This site on a DUF3887 domain-containing protein from Mycobacteriaceae poses a mixed chemical problem. Aromatic and aliphatic side chains lie among arginines and an aspartate, across helix, strand and loop, so a binder meets greasy surface and charged groups side by side.

Target sequence: MAAAITALGIGVALGAAPGATAADAPDQVALTTIDDIAAGNYAAVTARFDPELQKRLSPKALQQVWDGYQRTFGAYQSHGGPEDTARGDLTVVNVPLQMDRMPGQFRVKIHPDGTIAGVYFLREGVPVP

Starting antibody Fv: VH: EVQLVQSGAEVKKPGASVKVSCKASGYFSDFDEYHWVRQAPGQGLEWIGGIVPIFELRKYRRKFQGRVTMTADTSTSTVYMELSSLRSEDTAVYYCTRGRHIGPEDLIGYWGQGTLVTVSS VL: DVQVTQSPSSLSASVGDRVTITCRSSQSLLDRRGNNLLSWYLHKPGKAPQLLIYGASNRASGVPDRFSGSGSGTDFTLTISSLQPEDFATYYCLQDRSVRPTFGQGTKVEIK

Predicted starting complex, target first:
């Protein structure tokens, strides 16, 4: 059970691969995060934020941004596979989103310790700066 | 209370461009939607396009596609609409409006004072 | 694009009269959450438009009780229960269900 050394309260992809640890922690954090958002589990998402992001983006604020995104892009349908980009010590994960009116992307900036530095709902085609 | 303050009236010749600014006093958020609406003399209201800075999204009415560009500058709390290849039928009062705020009252509800753009030969 | 059509184009009424204005959409304005994405605006010459009703039936803050909205799907109504002198204006519906919002052509209300 050594592989069951779970991330203790730091929000690393604990729900993404029950029973086994995923091979790529940043990808699992991002996929678990969009799945939690789509399921309405906003508090689980914000628990993975670093302290500064927690101050700026409460579960209610996250819900409001997601609701606004869905009003603009249409109802969430599904997501594609993650694409990683390195930026300094951050891993930027982009997840394509299929929405009812137009496609989008979900972007997560992830610290080396697995906590989330930023979340973004974007139009398709926005490059990583 | 949010106020949207627009740049002053403009007189342009056909074929020129105009850039109208809209400054949000007291409050500006990347989470808001900003839209531009015009009214030509004797006509009704016409939606031109909108910008949603947090989503990096711009959407334009089809008839303006290719002639209009909307931008936002968060450091100055200002949104812009630039309309190119002006024609006489572009003579109108141009309004900026802040529509979608996060929450149930996120329709177009806050309006600038309007900017008269006159296109004459 | 979604089209919205208002009726009538204009009307005359006396202070105290009940006035109704309709807005018909070419497509349903009901979203998946059960909200009708239709709003009503008042516009007076020389002033910016003013939001009256959002979500088909919700009065905006500060709007008097005499204004009410109703309808769902494709057919919507703005009602002014007792016209006041300050209600002389042009009224617009706006759909915001599609990617590109669309105004109705307007209804001019003249008070005798």
């Amino acid at each position: 059970m050594a592989a069951a050394i779970t991330a203790l309260g730091i929000g690393v992809a604990l729900g993404a691969a029950p029973g086994a640890t995923a091979a790529d922690a940043p990808d699992q954090v991002a996929l678990t995060t969009i799945d939690d958002i789509a399921a309405g589990n906003y508090a689980a998402v914000t628990a993975r934020f670093d302290p500064e992001l927690q101050k700026r983006l409460s579960p209610k604020a996250l819900q409001q941004v997601w609701d606004g995104y869905q009003r603009t892009f249409g109802a969430y349908q599904s997501h594609g596979g993650p694409e990683d980009t390195a930026r300094g010590d951050l891993t930027v994960v982009n997840v394509p989103l299929q929405m009812d009116r137009m496609p989008g992307q979900f972007r997560v900036k992830i610290h080396p310790d697995g906590t989330i530095a930023g979340v973004y709902f974007l139009r398709e085609g926005v490059p990583v700066p | 209370e949010v106020q949207l303050v627009q740049s002053g009236a403009e007189v342009k010749k056909p074929g020129a461009s105009v850039k109208v600014s809209c400054k949000a006093s007291g409050y500006f958020s990347d989470f808001d939607e900003y839209h531009w609406v015009r009214q030509a003399p004797g006509q009704g209201l016409e939606w031109i396009g909108g910008i949603v800075p947090i989503f990096e999204l711009r959407k334009y009415r089809r008839k303006f596609q290719g002639r209009v560009t909307m931008t936002a500058d968060t450091s100055t709390s200002t949104v812009y609409m630039e309309l190119s290849s002006l024609r006489s039928e572009d003579t109108a009062v141009y309004y900026c409006t802040r529509g979608r705020h996060i929450g149930p009252e996120d329709l177009i509800g806050y309006w600038g004072q309007g900017t008269l753009v006159t296109v004459s030969s | 694009d979604v089209q919205v059509t208002q009726s009538p184009s204009s009307l005359s009424a006396s202070v105290g009269d009940r006035v109704t204005i309709t807005c018909r959409s070419s497509q349903s304005l009901l979203d998946r959450r059960g909200n009708n994405l239709l709003s009503w605006y008042l516009h007076k010459p020389g002033k910016a438009p003013q939001l009256l009703i959002y979500g088909a039936s919700n009065r905006a803050s500060g709007v008097p009780d005499r204004f009410s909205g109703s309808g769902s799907g494709t057919d919507f109504t703005l009602t002014i229960s007792s016209l006041q002198p300050e209600d002389f204006a042009t009224y617009y519906c706006l759909q915001d269900r599609s990617v590109r919002p669309t105004f109705g052509q307007g209804t001019k209300v003249e008070i005798k």

All structures and outcomes here are computed, and real binding may differ. Numbering runs sequentially along each chain, without an antibody scheme, and binder residues are marked VH or VL. Each mutant is compared with the incumbent, the best design so far.

## Mutant 1: VH R100Y

Problem: Does VH R100Y disrupt the binder's association with the target?

Solution: Yes, predicted association is disrupted, and the start remains the incumbent. VH Arg100, in CDR-H3, sits near target Arg71. Tyrosine removes that pairing of positive charges, but the mutant cannot be placed reliably on the target, so its contacts offer no explanation.

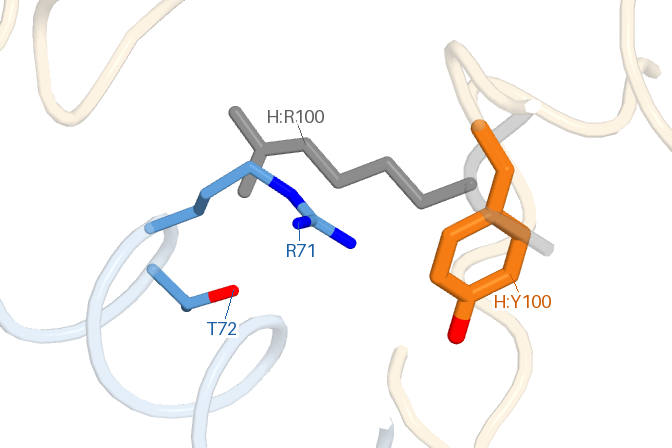
VH R100Y overlaid on the earlier pose, with the old side chain gray, the new one orange, and target Arg71 and Thr72 blue. Here and below, any dashes link polar atoms that lie close in one sampled model; the text counts only contacts that most of the models share.

## Mutant 2: VH I102V and VL R97Y/V99A

Problem: Is there any binding penalty from VH I102V with VL R97Y/V99A?

Solution: Yes, a penalty is predicted, and the incumbent stays. Beforehand, VH Ile102 has no consistent partner, while in CDR-L3, VL Arg97 makes a backbone hydrogen bond to target Arg101 and VL Val99 rests against target Met102. The mutant's position is uncertain, and no single change can be blamed.

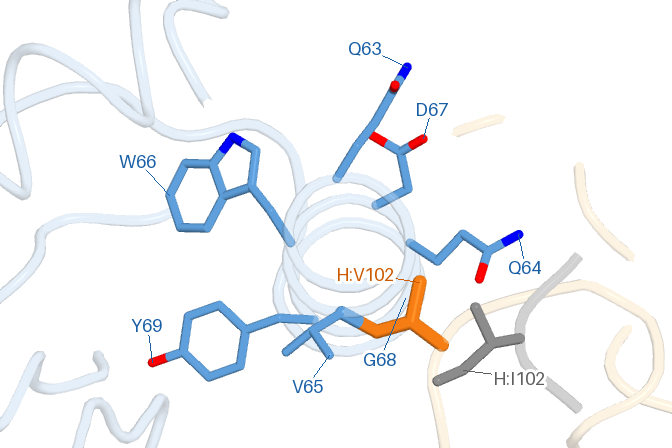
VH I102V beside target residues Gln63 through Tyr69.

## Mutant 3: VL R97Y

Problem: Does VL R97Y alone strengthen the binder's hold?

Solution: No, modelled binding gets weaker, again without a dependable pose, so arginine stays. This change is harmful by itself, although it removes a positive charge near target Arg101. The arginine may help position the loop for its backbone hydrogen bond.

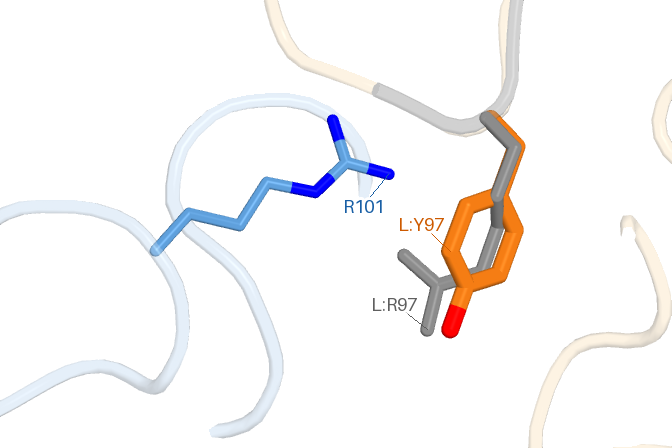
VL R97Y overlaid on the earlier pose beside target Arg101.

## Mutant 4: VH E33S

Problem: Would VH E33S disrupt binding?

Solution: No, it enhances predicted binding, and this mutant becomes the incumbent. VH Glu33, in CDR-H1, hydrogen-bonds to target Thr72, whereas serine makes no lasting contact. Stripping water from a carboxylate may cost more than that bond repays.

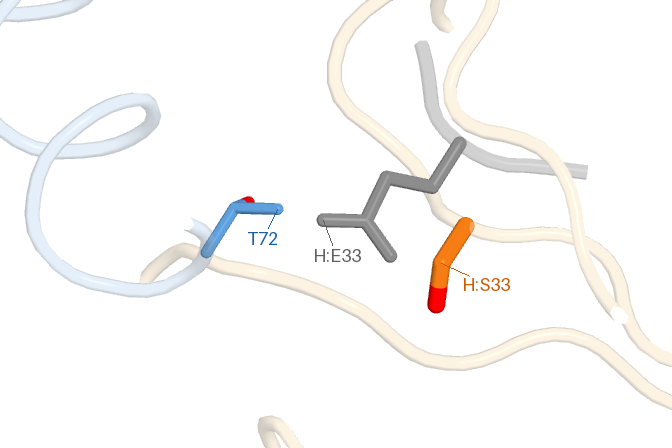
VH E33S beside target Thr72.

## Mutant 5: VL D96E

Problem: Is VL D96E a gain, a loss or a wash?

Solution: It is a predicted loss, so aspartate stays. VL Asp96, in CDR-L3, makes a backbone hydrogen bond to target Arg101. Glutamate only grazes that residue, and the binder shifts. Since the charge is unchanged, the extra methylene probably spoils the fit.

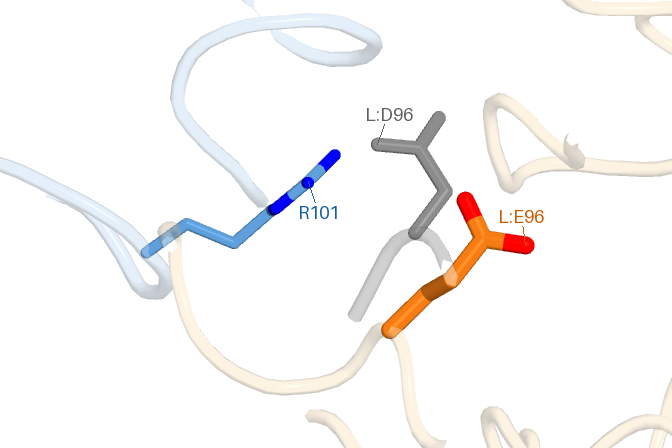
VL D96E beside target Arg101.

## Mutant 6: VH D106L

Problem: What is the call on VH D106L: keep, cut or indifferent?

Solution: Cut, because computed binding worsens. VH Asp106, in CDR-H3, lies against target Arg71. Leucine loses that contact, and the backbone bond from VL Arg97 to target Arg101 also disappears. A carboxylate likely suits the neighboring arginine better than a hydrocarbon does.

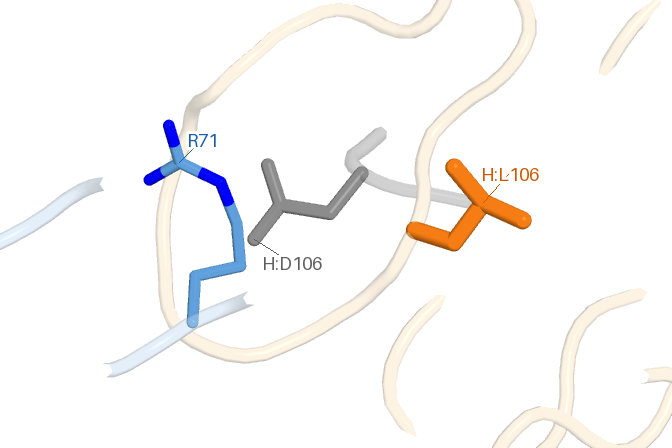
VH D106L beside target Arg71.

## Mutant 7: VH I102L

Problem: Does VH I102L disrupt association?

Solution: No, predicted association is essentially unaffected, and the incumbent stands. In CDR-H3, isoleucine brushes target Arg71, while leucine brushes target Gln64, Gly68 and Arg71. Such light contacts apparently do little to distinguish the isomers.

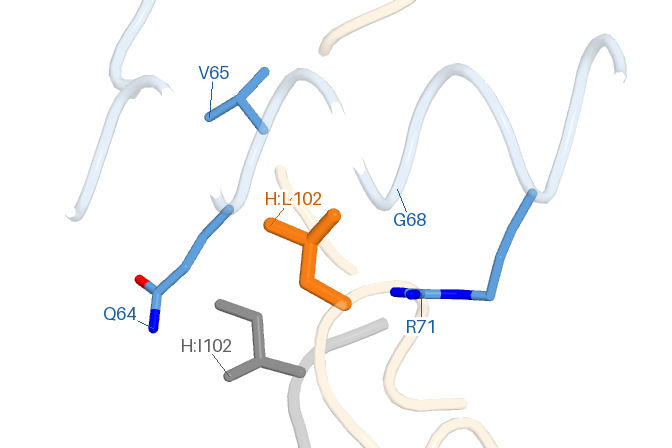
VH I102L near target Gln64, Val65, Gly68 and Arg71, with the old binder overlaid on the new pose.

## Mutant 8: VH G103Q

Problem: Does VH G103Q carry a binding penalty?

Solution: None is predicted, and no bonus either, so glycine stays. VH Gly103 skims target Arg71, and glutamine finds no stable partner. VH Lys59 comes near the similarly charged target Arg101, with no evident net cost. This CDR-H3 position seems to have room for a side chain.

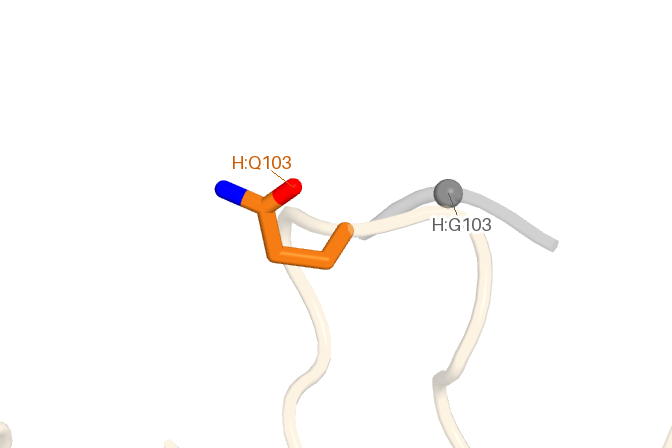
VH G103Q, with no target residue close enough to draw.

## Mutant 9: VL L37E

Problem: Does VL L37E strengthen the hold on the target?

Solution: No, binding is expected to weaken, and leucine stays. VL Leu37, in CDR-L1, scarcely reaches target Arg101, whereas glutamate forms a salt bridge with it. The bridge may not repay the cost of dehydrating another acid, particularly with VL Asp96 already at the same arginine.

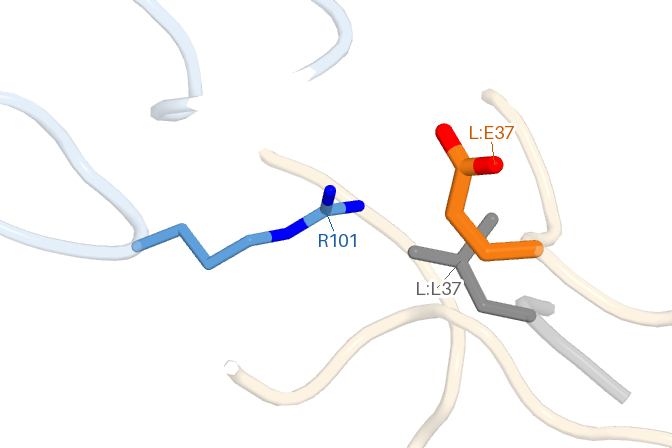
VL L37E beside target Arg101.

## Mutant 10: VH I102Y

Problem: Would VH I102Y disrupt binding?

Solution: Yes, modelled binding is disrupted, and isoleucine stays. Both side chains make only glancing contact with target Arg71, so the contacts do not explain why tyrosine fares worse where leucine is tolerated.

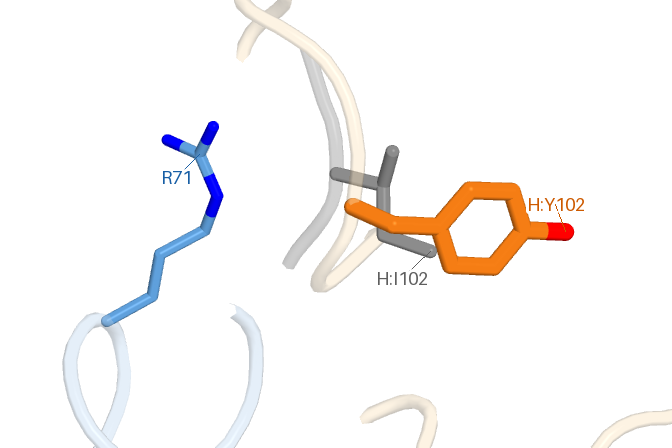
VH I102Y beside target Arg71.

## Mutant 11: VH H101V

Problem: A quick check on VH H101V: gain, loss or wash?

Solution: It is a predicted gain, and joins VH E33S in the incumbent. Valine keeps this CDR-H3 position's backbone hydrogen bond to target Arg71, but trades histidine's packing against that arginine for contact with target Gly68. Neighboring VH Ile102 now meets target Gln64. A compact, branched side chain plausibly fits the shallow surface that glycine leaves on a helix.

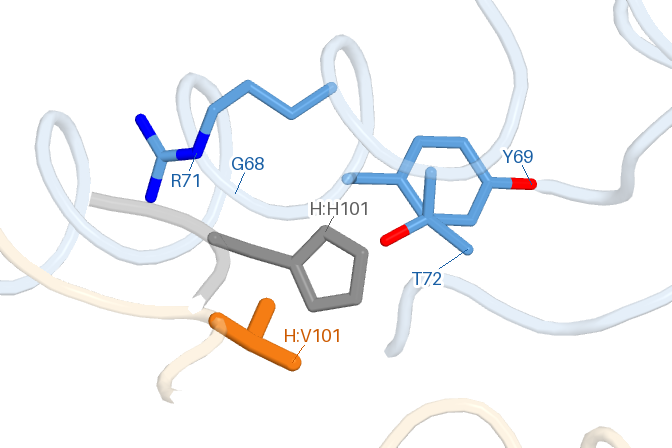
VH H101V beside target Gly68, Tyr69, Arg71 and Thr72.

## Mutant 12: VH P53R/G103K and VL V99W

Problem: What is the call on VH P53R/G103K with VL V99W: keep, cut or indifferent?

Solution: Keep, because predicted binding improves greatly, and all three changes enter the incumbent. Where VL Val99 rests only on target Met102, tryptophan spans target Thr72, Arg101 and Met102. VH position 53 still lacks a steady partner, and VH position 103 still just skims target Arg71.

Elsewhere, VH Lys59 reaches target Met102, and VH Ile102 exchanges packing against target Val65 for a backbone bond to target Arg71. The like-charge pairing of VL Arg97 with target Arg101 disappears, while one appears between VL Asp31 and target Asp100. The broad indole is a plausible contributor, but no mutant isolates it.

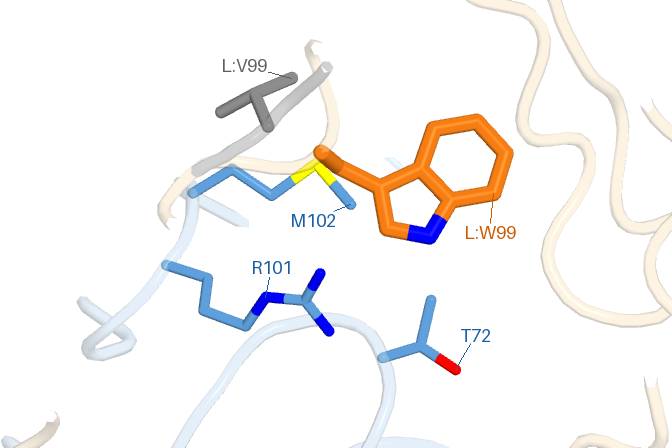
VL V99W beside target Thr72, Arg101 and Met102.

## Mutant 13: VL S98G

Problem: Does VL S98G disrupt association with the target?

Solution: Yes, predicted association is severely disrupted, so serine stays. Either residue only grazes target Arg101, yet several recent contacts revert. VH Lys59 leaves target Met102, VH Ile102 loses its bond to target Arg71, and VL Arg97 again approaches the charge of target Arg101. Glycine's flexibility may loosen CDR-L3 and alter how both chains sit.

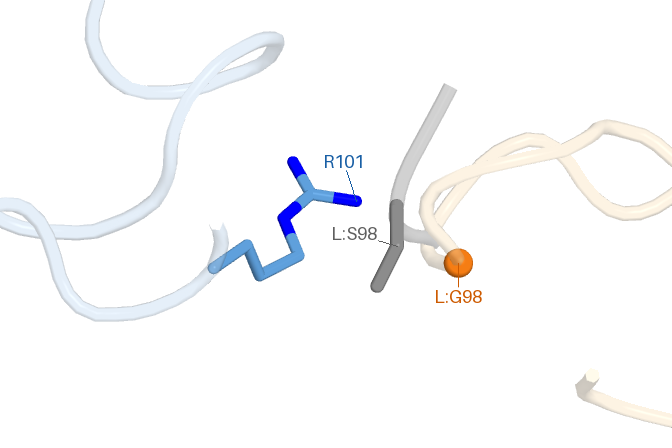
VL S98G near target Arg101, with the old binder overlaid on the new pose.

## Mutant 14: VL D31I

Problem: Is there any binding penalty from VL D31I?

Solution: Yes, a large one is predicted, and aspartate stays. Isoleucine removes a negative charge near target Asp100 but hardly touches that residue. Hydrogen bonds vanish from VL Arg33 to target Gln70 and from VL Arg97 to the backbone of target Asp100. VL Asp31, in CDR-L1, may organize these binder arginines, outweighing any repulsion.

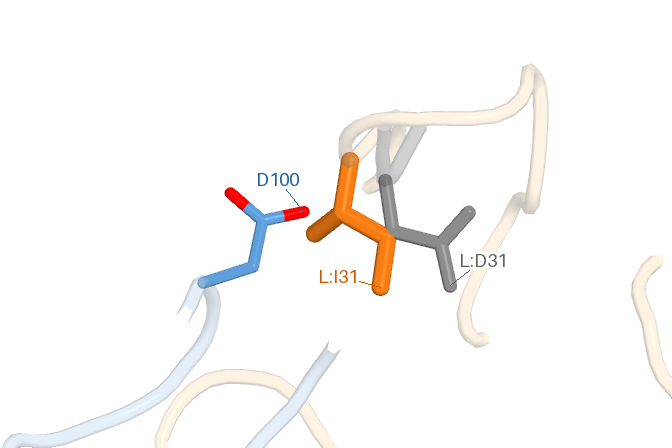
VL D31I beside target Asp100.

## Mutant 15: VH F55M and VL R32T/R33M

Problem: Does VH F55M with VL R32T/R33M strengthen the binder's hold?

Solution: No, computed binding gets far weaker, and the incumbent stands. In CDR-H2, methionine preserves much of VH Phe55's packing but loses target Thr72 and Phe73. In CDR-L1, VL Arg32's contacts with target Gln77 and Asp100 give way to a light touch on target Ala75. VL Arg33's bond to target Gln70 and packing against target Ala75 also go, leaving methionine brushing target Asp67. Any of these losses could contribute.

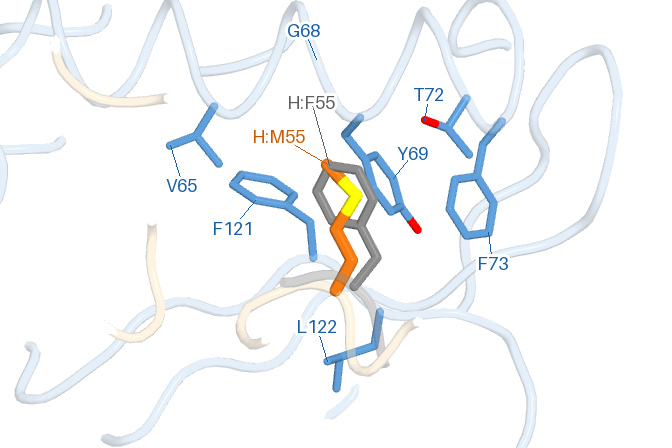
VH F55M among target residues including Gly68, Tyr69, Thr72, Phe73 and Phe121.

## Mutant 16: VH L57Y

Problem: Would VH L57Y disrupt binding?

Solution: Yes, predicted binding is badly disrupted, so leucine stays. Tyrosine retains this CDR-H2 position's contacts with target Phe73 and Met102 and adds target Thr72. However, VH Ile102 loses its bond to target Arg71 and VL Arg32 leaves target Gln77, although VL Arg33 gains a salt bridge to target Asp67. The bulkier ring may push the binder into a poorer arrangement.

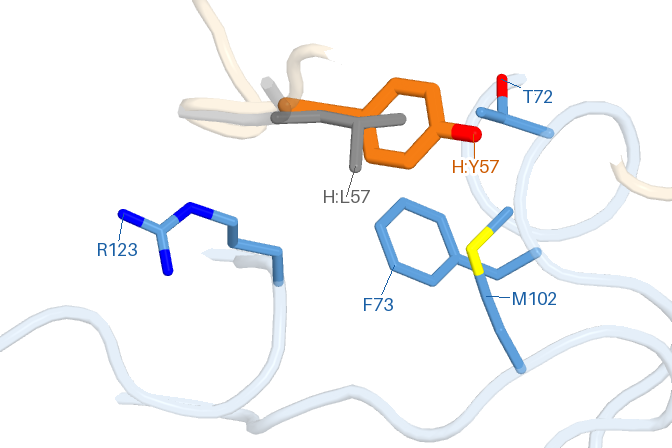
VH L57Y beside target Thr72, Phe73, Met102 and Arg123.

## Mutant 17: VH F55W

Problem: Is VH F55W a gain, a loss or a wash?

Solution: It is a predicted wash, and phenylalanine stays. Tryptophan keeps the existing packing and the backbone bond with target Arg123, adding contact with target Val65 and a hydrogen bond to target Thr72. Phenylalanine may already capture most of what this hydrophobic patch offers.

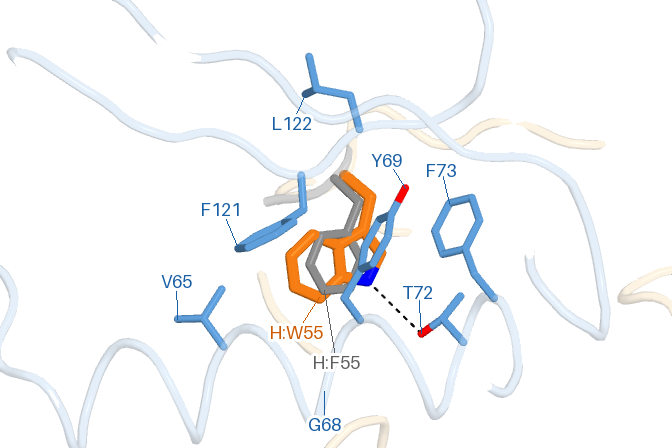
VH F55W among target residues including Val65, Tyr69, Thr72, Phe73 and Phe121.

## What this target wants

The best design is mutant 12, carrying VH E33S/P53R/H101V/G103K and VL V99W. Its predicted binding is far better than the start's, and its interface is modelled with confidence.

Final sequence: VH: EVQLVQSGAEVKKPGASVKVSCKASGYFSDFDSYHWVRQAPGQGLEWIGGIVRIFELRKYRRKFQGRVTMTADTSTSTVYMELSSLRSEDTAVYYCTRGRVIKPEDLIGYWGQGTLVTVSS VL: DVQVTQSPSSLSASVGDRVTITCRSSQSLLDRRGNNLLSWYLHKPGKAPQLLIYGASNRASGVPDRFSGSGSGTDFTLTISSLQPEDFATYYCLQDRSWRPTFGQGTKVEIK

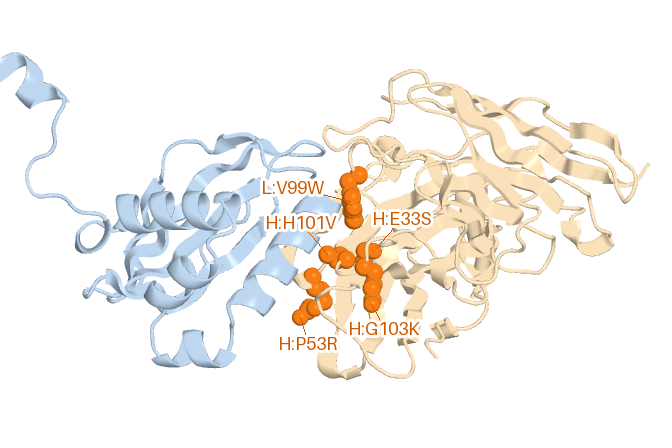
The whole final complex, with the target pale blue, the binder pale orange, and side chains that differ from the start as orange spheres.

The predictions favor a hydrophobic center built on CDR-H2. Phenylalanine or tryptophan at VH 55 covers target Gly68, Tyr69, Thr72, Phe73 and Phe121, while leucine at VH 57 meets target Phe73 and Met102. Around it, they favor a small serine at VH 33, a compact valine at VH 101, isoleucine or leucine at VH 102, and aspartate at VH 106. Tryptophan at VL 99 is supported only together with VH Arg53 and Lys103.

At the polar edge, around target Gln70, Asp100 and Arg101, the predictions favor preserving VL Asp31, Asp96, Arg97 and Ser98, and probably VL Arg32 and Arg33. They disfavor tyrosine at VH 57, 100 or 102 or at VL 97, glutamate at VL 37 or 96, and glycine at VL 98. Avoid judging a change by one contact: here, removing a like-charge pair or adding a salt bridge can each leave predicted binding worse.